# Exploring a minibinder for a SEC-C domain-containing protein

The target is a SEC-C domain-containing protein from Pseudomonadota, possibly just one domain of it.

Target sequence: MTDSCPCGSGKSYSQCCEPYLTDMAQPDTAESLMRSRYTAYTRKDSAYLYKTWHALTQPTSINLDDDEMQWDRLEVIRTEAGSVDDQDGVVEFIAHFTIDGQSGQLHEISEFTKESGIWFYKDGASPQPKTVHKLNNTGRNEPCPCGSGKKYKKCCMA

Starting binder: QSNLSPEELLERVKEYQKDYPNLNLIGTRAIRDKNGKKIRAFAFSLAKGVYLYQSIDAGKYFLEFPDGTIVEIPYSLYKEIIRYLQ

The predicted pose of the binder on its target:
């Protein structure tokens, strides 16, 4: 049964997500798009993820090359709108994963929008997001940002 | 100091871990980069107030220290920390 669709629909890959990933069909609901994007993560298909991401929210690059991470199972909890006749939709899901030998869950409420007949992923909410204002990018051999005139490694590192 | 070398960052992690040897997956978190974009990441607790992050799809890795400072780290350091804590 290696042909089962990773998205957990109960269909084979060829009858579920493969037509979307191979551009033979387009998802016509938010849920079908969401399931296809999950399948793309399991197959490390960065091009599909990028293509289906809304232009205003898409990342500058996608990289899925960590072999110690795997997606194990998808549970779709509910949908809100997102039918063939809608312009917006919400899919709530739990994606189960294993990373470096430890199991976890991504519980996400994801928003989708249809533009010119095509569904795009916009964004998702996590139950407890952690927000960072700024990353430090001063090089260790660069002048310390405190203004001392010393290299960073010899000043604020002490 | 948020712009330490990989070697210095590893030694700082080891100091925090002397009393709290941990590598516990705590779920996922969101990190805003310097341009304000949201990066969602797998989160590990390494010690009280010390976290290791692997982004879900951005190819980026981070450390957080107890003062709330978050720094981006290279993949090689991420793997070294994971290996050290196995």
């Amino acid at each position: 049964m290696t042909d089962s669709c990773p998205c957990g629909s109960g269909k084979s890959y060829s009858q579920c997500c493969e037509p979307y990933l191979t551009d033979m069909a387009q998802p016509d609901t938010a849920e079908s798009l969401m399931r296809s994007r999950y399948t793309a993560y399991t197959r490390k298909d960065s091009a599909y993820l990028y293509k289906t991401w809304h232009a205003l929210t898409q990342p500058t690059s996608i990289n899925l090359d960590d072999d110690e991470m795997q997606w194990d199972r998808l549970e779709v909890i509910r949908t809100e709108a997102g039918s063939v006749d809608d312009q917006d939709g919400v899919v709530e899901f739990i994606a189960h994963f294993t990373i470096d030998g430890q199991s976890g869950q991504l519980h996400e409420i994801s928003e989708f929008t249809k533009e010119s007949g095509i569904w795009f992923y916009k964004d998702g909410a996590s139950p407890q997001p952690k927000t960072v204002h700024k990353l430090n990018n001063t090089g260790r051999n660069e002048p310390c940002p405190c203004g001392s005139g010393k290299k960073y490694k010899k000043c604020c590192m002490a | 100091q948020s712009n330490l070398s990989p070697e210095e960052l590893l030694e700082r992690v080891k100091e925090y871990q002397k009393d709290y040897p941990n590598l516990n997956l705590i779920g996922t978190r969101a990190i805003r980069d310097k341009n304000g974009k949201k990066i969602r990441a797998f989160a590990f607790s390494l010690a009280k107030g010390v976290y290791l992050y692997q982004s879900i799809d951005a190819g980026k890795y981070f450390l957080e220290f107890p003062d709330g400072t978050i720094v981006e780290i290279p993949y090689s350091l991420y793997k070294e920390i994971i290996r050290y804590l196995q």

All structures and outcomes here are computed predictions, and none has been measured.

## 1. A58T and Y78V

Binder loop residue A58 grazes target S61 and N63, while Y78, in helix 2, hydrogen-bonds to target D100. What happens when both become β-branched?

Result: Computed binding falls sharply, and the variant has no reliable pose. Valine cannot supply tyrosine's hydrogen bond, and threonine may crowd the loop, but either mutation could be responsible.

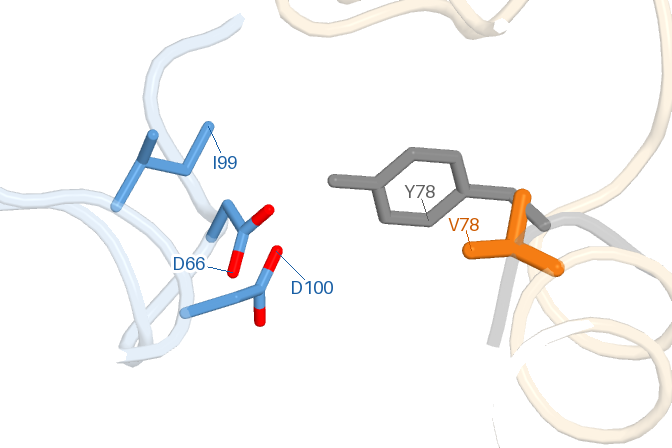
Y78V near target D66, I99 and D100, overlaid on the earlier pose, with the old side chain gray, the new one orange and target residues blue. Dashes in these pictures mark polar contacts in a single prediction; the text goes by what most predictions agree on, which may be fewer bonds.

## 2. Q1M and S5E

At the binder's N-terminus, Q1 brushes target Y152 and M157, and S5 has no stable partner. Does changing these loop residues matter?

Result: Predicted binding holds level. Neither M1 nor E5 makes a lasting contact, so this end probably contributes little.

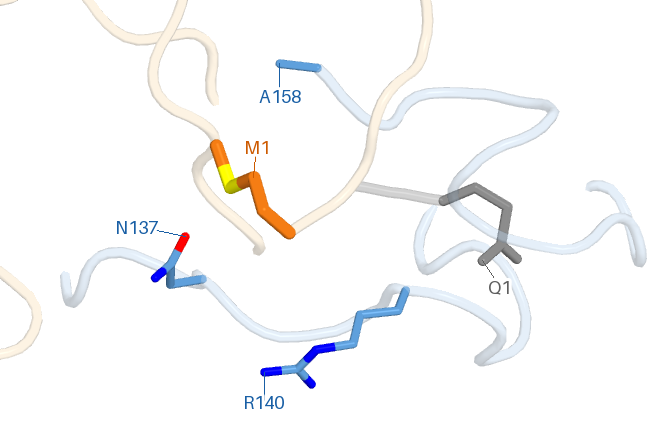
Q1M with target N137, R140 and A158, the old binder overlaid on the new pose.

## 3. F42L and F44K

In binder strand 2, F42 packs against target M69, W71, F97 and I99, and F44 rests on I99. How do leucine and lysine compare with these rings?

Result: Computed binding is about the same. L42 keeps its partners except W71, and K44 forms a salt bridge with target D100. The pose shifts, and binder T28 leaves target F97 and L106. New polar contacts may offset the lost packing.

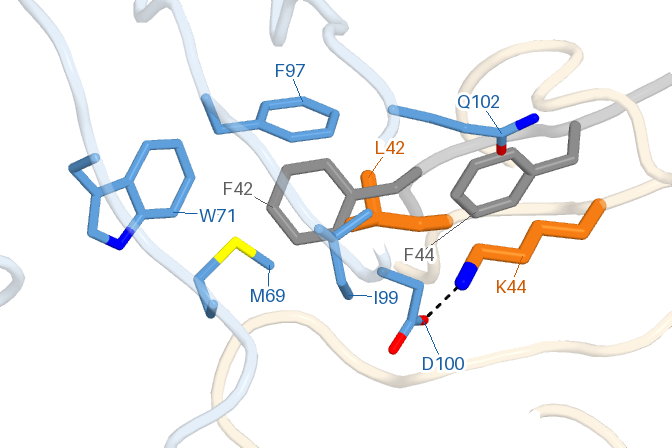
F42L and F44K beside target M69, W71, F97, I99, D100 and Q102.

## 4. Y53R and A58R

Binder Y53, in strand 3, lightly touches target K130, and A58 lies by target S61 and N63. What does arginine do at both sites?

Result: The predicted loss is large, with no dependable pose. R53 might repel target K130, or R58 might fit the loop poorly; the paired mutations leave this open.

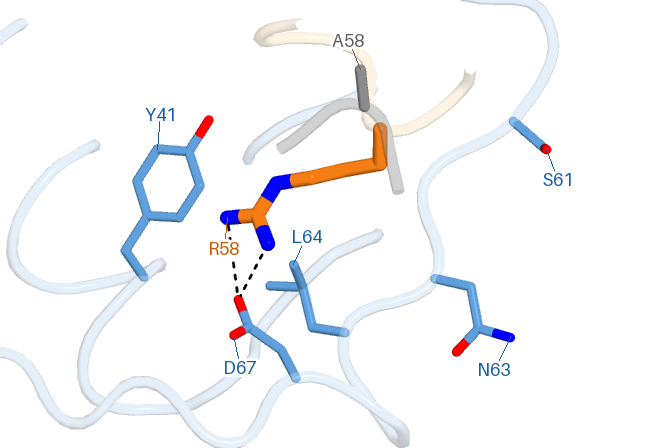
A58R with target Y41, S61, N63, L64 and D67.

## 5. A30P and Q54K

Binder A30, in strand 1, packs on target P129 and shares a backbone hydrogen bond with K130. In strand 3, Q54 packs against and hydrogen-bonds to target D66. What follows from proline and lysine here?

Result: There is no clear predicted change. P30, lacking a backbone NH, only skims target T131, V132 and H133 in a shifted pose. K54 forms a salt bridge with target D66 and packs on M69 and I99, perhaps compensating.

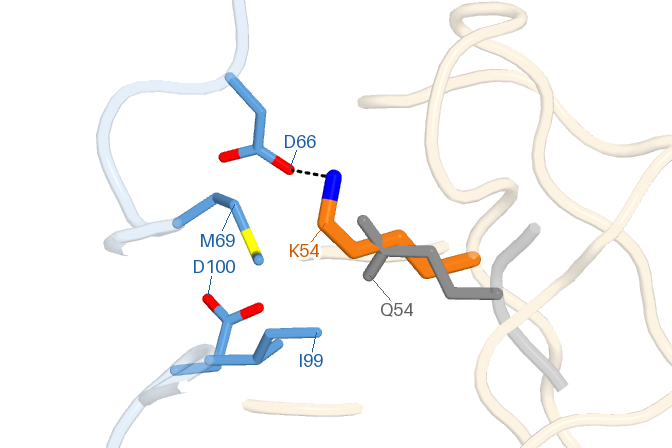
Q54K among target D66, M69, I99 and D100.

## 6. A58E and E72I

Binder A58 makes only glancing contact with target S61 and N63, as does E72, in strand 5, with target L135. What if one gains an acid and the other loses one?

Result: Computed binding goes up, and this variant becomes the current lead, carrying both mutations forward. E58 packs on target P59, and I72 on C146. As the pose shifts, binder I31 and R32 engage target L135 and binder D57 reaches W53, while binder I56 loses its packing on W71. The added packing plausibly helps, though neither mutation can take sole credit.

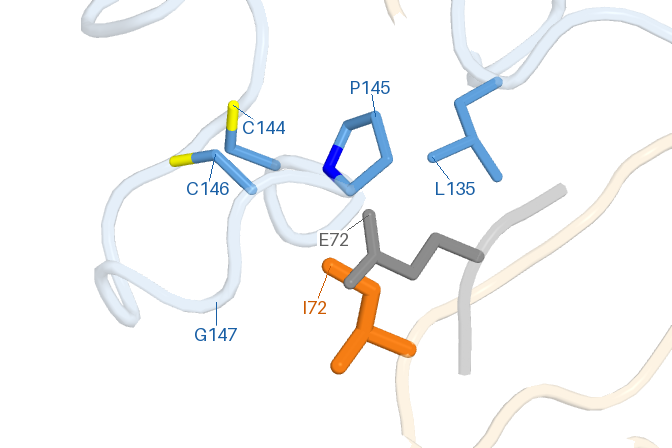
E72I near target L135, C144, P145, C146 and G147.

## 7. K34A and I72K

Binder loop residue K34 brushes target N136, and I72 now packs on target C146. How does moving a lysine from position 34 to 72 play out?

Result: Computed binding stays roughly where it was. The pose moves, leaving A34 grazing target L135 and N137, and K72 grazing L135. The C146 contact appears dispensable.

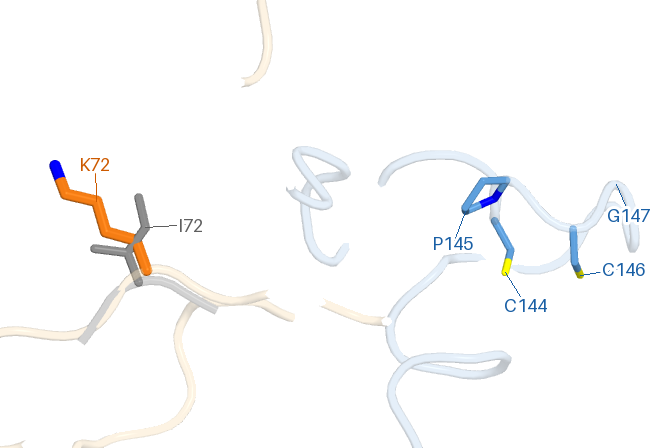
I72K beside target C144, P145, C146 and G147.

## 8. K38R and G59S

Binder K38, in strand 2, forms a salt bridge with target D123 and a hydrogen bond to the G124 backbone. Binder loop residue G59 sits lightly against target N63. What do two conservative mutations do?

Result: They bring a large predicted loss, and no trustworthy pose emerges. Arginine keeps the charge but changes the hydrogen-bonding geometry, while serine restricts backbone shapes open to glycine. Either could disturb the fit.

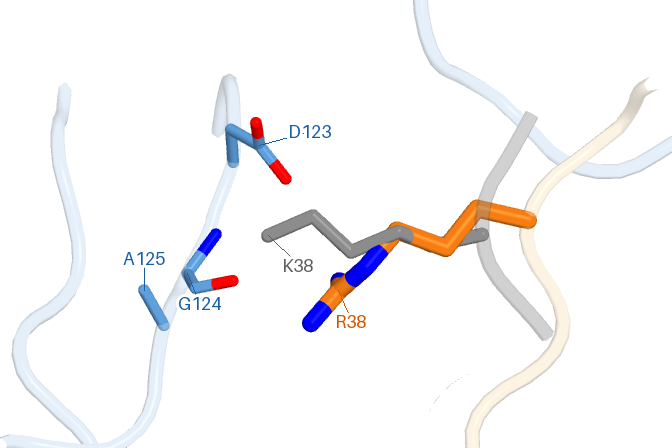
K38R by target D123, G124 and A125, overlaid on the earlier pose.

## 9. E64H and I72V

Binder E64, in strand 4, hydrogen-bonds to target H133 in the current lead, and I72 meets target C146. How do histidine and the shorter valine fare?

Result: Computed binding drops steeply. Neither new residue holds a contact, the pose shifts, and binder R40 loses its hydrogen bond to target Y41. Since position 72 tolerated lysine, E64H is the likelier cause, though it is not tested alone.

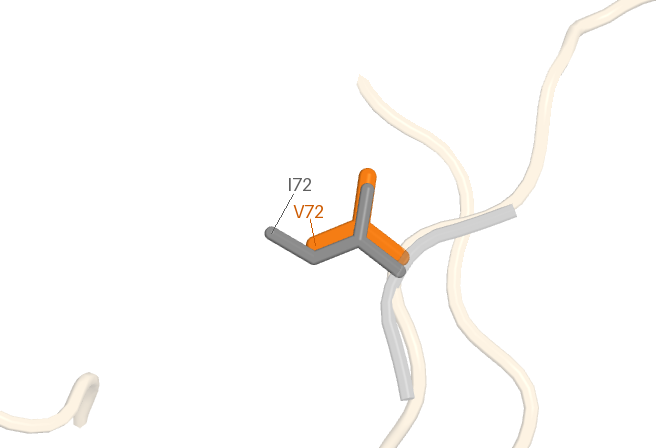
I72V, with the old binder overlaid on the new pose and no target residue near enough to draw.

## 10. I70Y and Q86K

Binder I70, in strand 5, packs on target H133 and L135, and the terminal Q86 just reaches target D100. What comes of a ring at the first and a charge at the second?

Result: Neither a predicted gain nor a loss emerges. Y70 has no steady partner, and K86 still only brushes target D100. In the shifted pose, binder I31, R32 and F62 release target L135, while binder I56 picks up L106. The L135 region may therefore matter little.

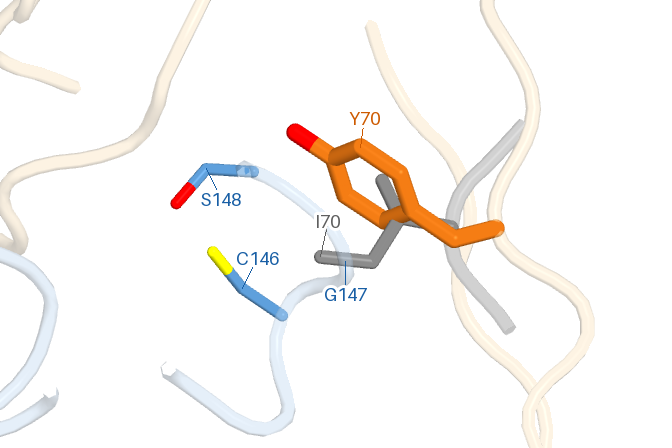
I70Y near target C146, G147 and S148, the old binder overlaid on the new pose.

## 11. I72E and Y75K

Binder I72 rests on target C146, while Y75, in helix 2, has no stable contact. What happens when position 72 returns to glutamate and 75 becomes lysine?

Result: This is a predicted gain, and the variant becomes the current lead, keeping E58 and adding K75. E72 has no lasting partner, but K75 hydrogen-bonds to the backbone of target D65. Binder K79 gains a salt bridge with target D66, and binder Q86 bonds to the D100 backbone. Lysine probably suits this acidic loop, although the reversion may also contribute.

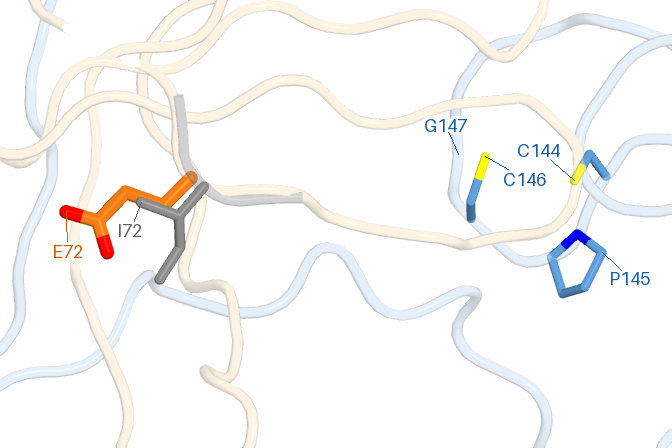
I72E alongside target C144, P145, C146 and G147.

## 12. K37R and Q54R

Binder K37, in strand 2, grazes target T60, and Q54 hydrogen-bonds to and packs on target D66. What changes with arginine at each?

Result: Computed binding hardly moves. R37 finds no steady partner. R54 forms salt bridges with target D65 and D100, bonds to the D65 and D67 backbone, and packs on M69 and I99. The pose shifts and binder K79 loses target D66, so contacts may be traded rather than simply added.

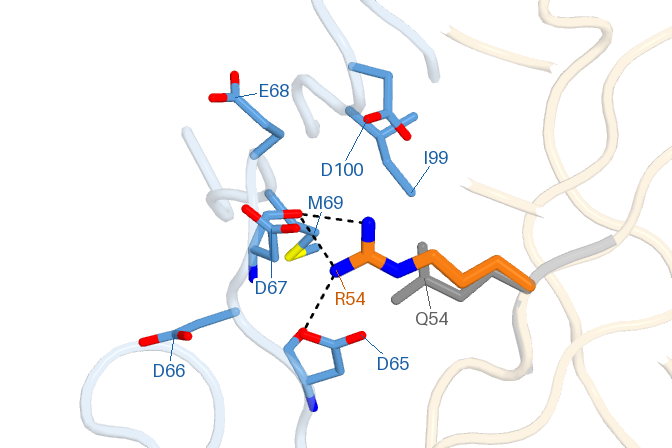
Q54R amid target D65, D66, D67, E68, M69, I99 and D100.

## 13. A30P and Q54R

Binder A30 has no stable contact in the current lead, and Q54 sits against target D66. How does arginine at 54 behave alongside proline at 30?

Result: Once more, predicted binding is essentially unchanged. P30 stays unengaged, while R54 builds the same network in a shifted pose and binder K79 again loses target D66. Position 30 seems to have little at stake.

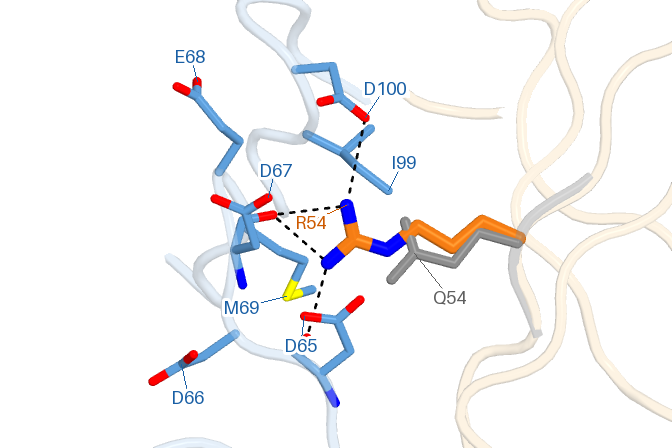
Q54R with target D65, D66, D67, E68, M69, I99 and D100, the old binder overlaid on the new pose.

## 14. E58Y and K79D

Binder E58 packs on target P59, and K79, in helix 2, pairs with target D66. What is the effect of a ring at 58 and a reversed charge at 79?

Result: Computed binding goes down. The pose shifts; Y58 still packs on target P59, but D79 has no steady contact. An acid facing the target's acidic loop is a plausible cause, though tyrosine may share the blame.

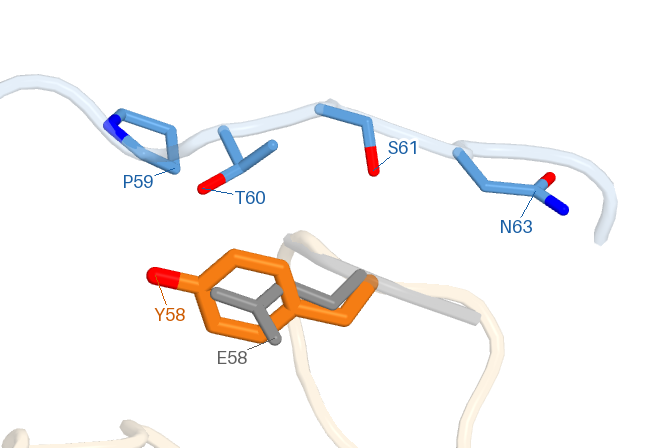
E58Y next to target P59, T60, S61 and N63.

## 15. L4E and Q54R

Binder L4, in the N-terminal loop, has no lasting target contact, whereas Q54 engages target D66. What does an acid at 4 do together with arginine at 54?

Result: The prediction matches the current lead's fairly closely. E4 stays free, R54 repeats its network, and binder K79 swaps target D66 for D67. Arginine's extra contacts have now brought no clear benefit with any companion mutation, perhaps because burying charge costs about as much as it returns.

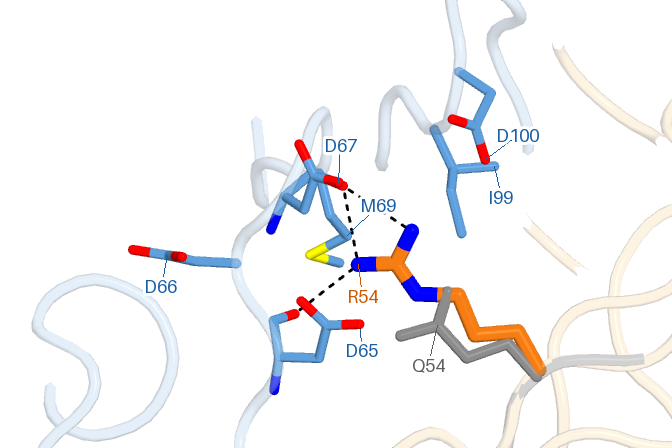
Q54R with target D65, D66, D67, M69, I99 and D100, the old binder overlaid on the new pose.

## 16. L25R and Y78M

Binder L25, in strand 1, packs on target F97, I99, Q102 and S103, and its backbone hydrogen-bonds to Q102. Binder Y78 bonds to target D100. How do arginine and methionine perform here?

Result: A predicted loss follows. Neither new residue keeps a steady contact, and binder L23 loses its backbone bond to target Q102, although binder I26 moves onto F97 and Q102. Arginine likely suits this largely nonpolar patch poorly, and methionine, like valine earlier, lacks tyrosine's hydroxyl. Their shares cannot be separated.

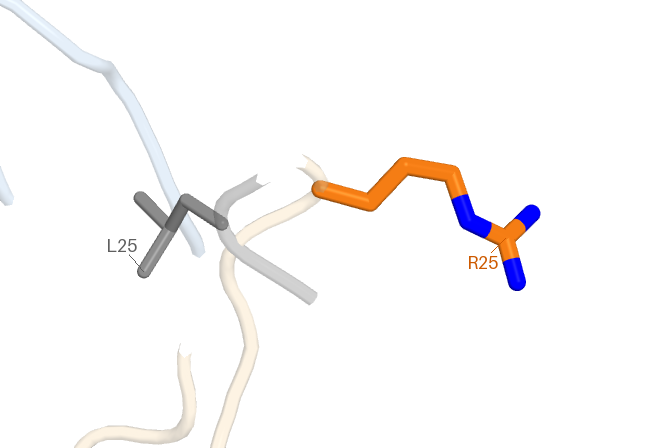
L25R, with the old binder overlaid on the new pose and no target residue within drawing range.

## 17. F42I and D57Y

Binder F42 covers target M69, W71, F97 and I99. Binder loop residue D57 hydrogen-bonds to target Y41, packs on Y41 and W53, and pairs backbones with N63. What if the first gives up a ring and the second gains one?

Result: Computed binding declines. I42 retains only target M69 and F97. Y57 adds packing on target L49 but loses the side chain's bond to Y41. The pose shifts, also breaking hydrogen bonds from binder R40 to target Y41 and from binder Y78 to D100. Thinner packing and lost polar contacts may both contribute.

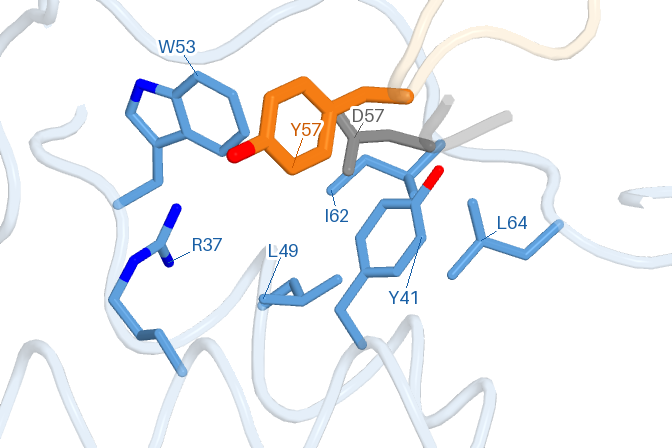
D57Y among target R37, Y41, L49, W53, I62 and L64.

## 18. Q54H and I56H

Binder Q54 bonds to target D66, while loop residue I56 lightly touches target Y41, L64, W71 and L106. How does histidine do at both?

Result: The variant shows a predicted loss. H54 keeps the bond to target D66 and adds packing on I99, while H56 packs on L106. Binder R40 trades target Y41 for the G124 backbone. A polar ring at 56 may suit its nonpolar surroundings poorly, but the contacts offer no clear explanation.

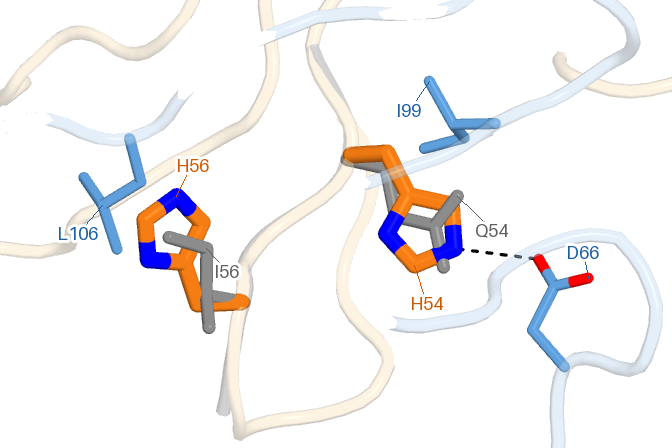
Q54H and I56H with target D66, I99 and L106, the old binder overlaid on the new pose.

## The final design

The best design is variant 11, which differs from the start by A58E and Y75K. Its predicted binding is far better than the starting binder's, and its interface is modelled with confidence.

Final binder: QSNLSPEELLERVKEYQKDYPNLNLIGTRAIRDKNGKKIRAFAFSLAKGVYLYQSIDEGKYFLEFPDGTIVEIPKSLYKEIIRYLQ

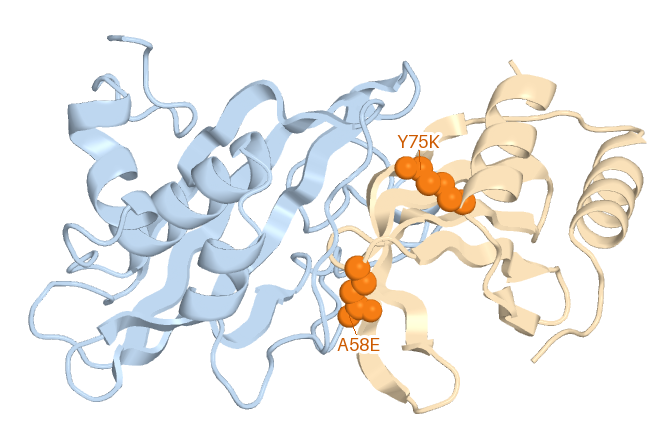
The whole final complex, with the target pale blue, the binder pale orange and side chains that differ from the start as orange spheres.

## What does this target want from a binder?

Because mutations came in pairs, these preferences are inferences. The predictions favor nonpolar cover for the target patch of M69, W71, F97, I99 and L106, supplied by binder L25, T28, F42 and F44. Leucine at 42 is tolerated together with lysine at 44.

Around that patch, they favor well-placed polar groups: binder K38 at target D123, R40 at E108 and Y41, and D57 at Y41. Binder D57 and G59 pair backbones with target N63, while E58 packs on P59. Target D65, D66 and D100 appear to suit donors and positive charges, namely binder Q54, K75, Y78 and K79.

The predictions discourage variants with an acid at binder position 79, arginine at 25, no hydroxyl at 78 or histidine at 56. They also advise caution with E64H and with changes to K38 or the 57–59 loop. Extra positive charge at 54, changes to the N-terminus and packing near target L135 and C146 show no clear predicted benefit of their own.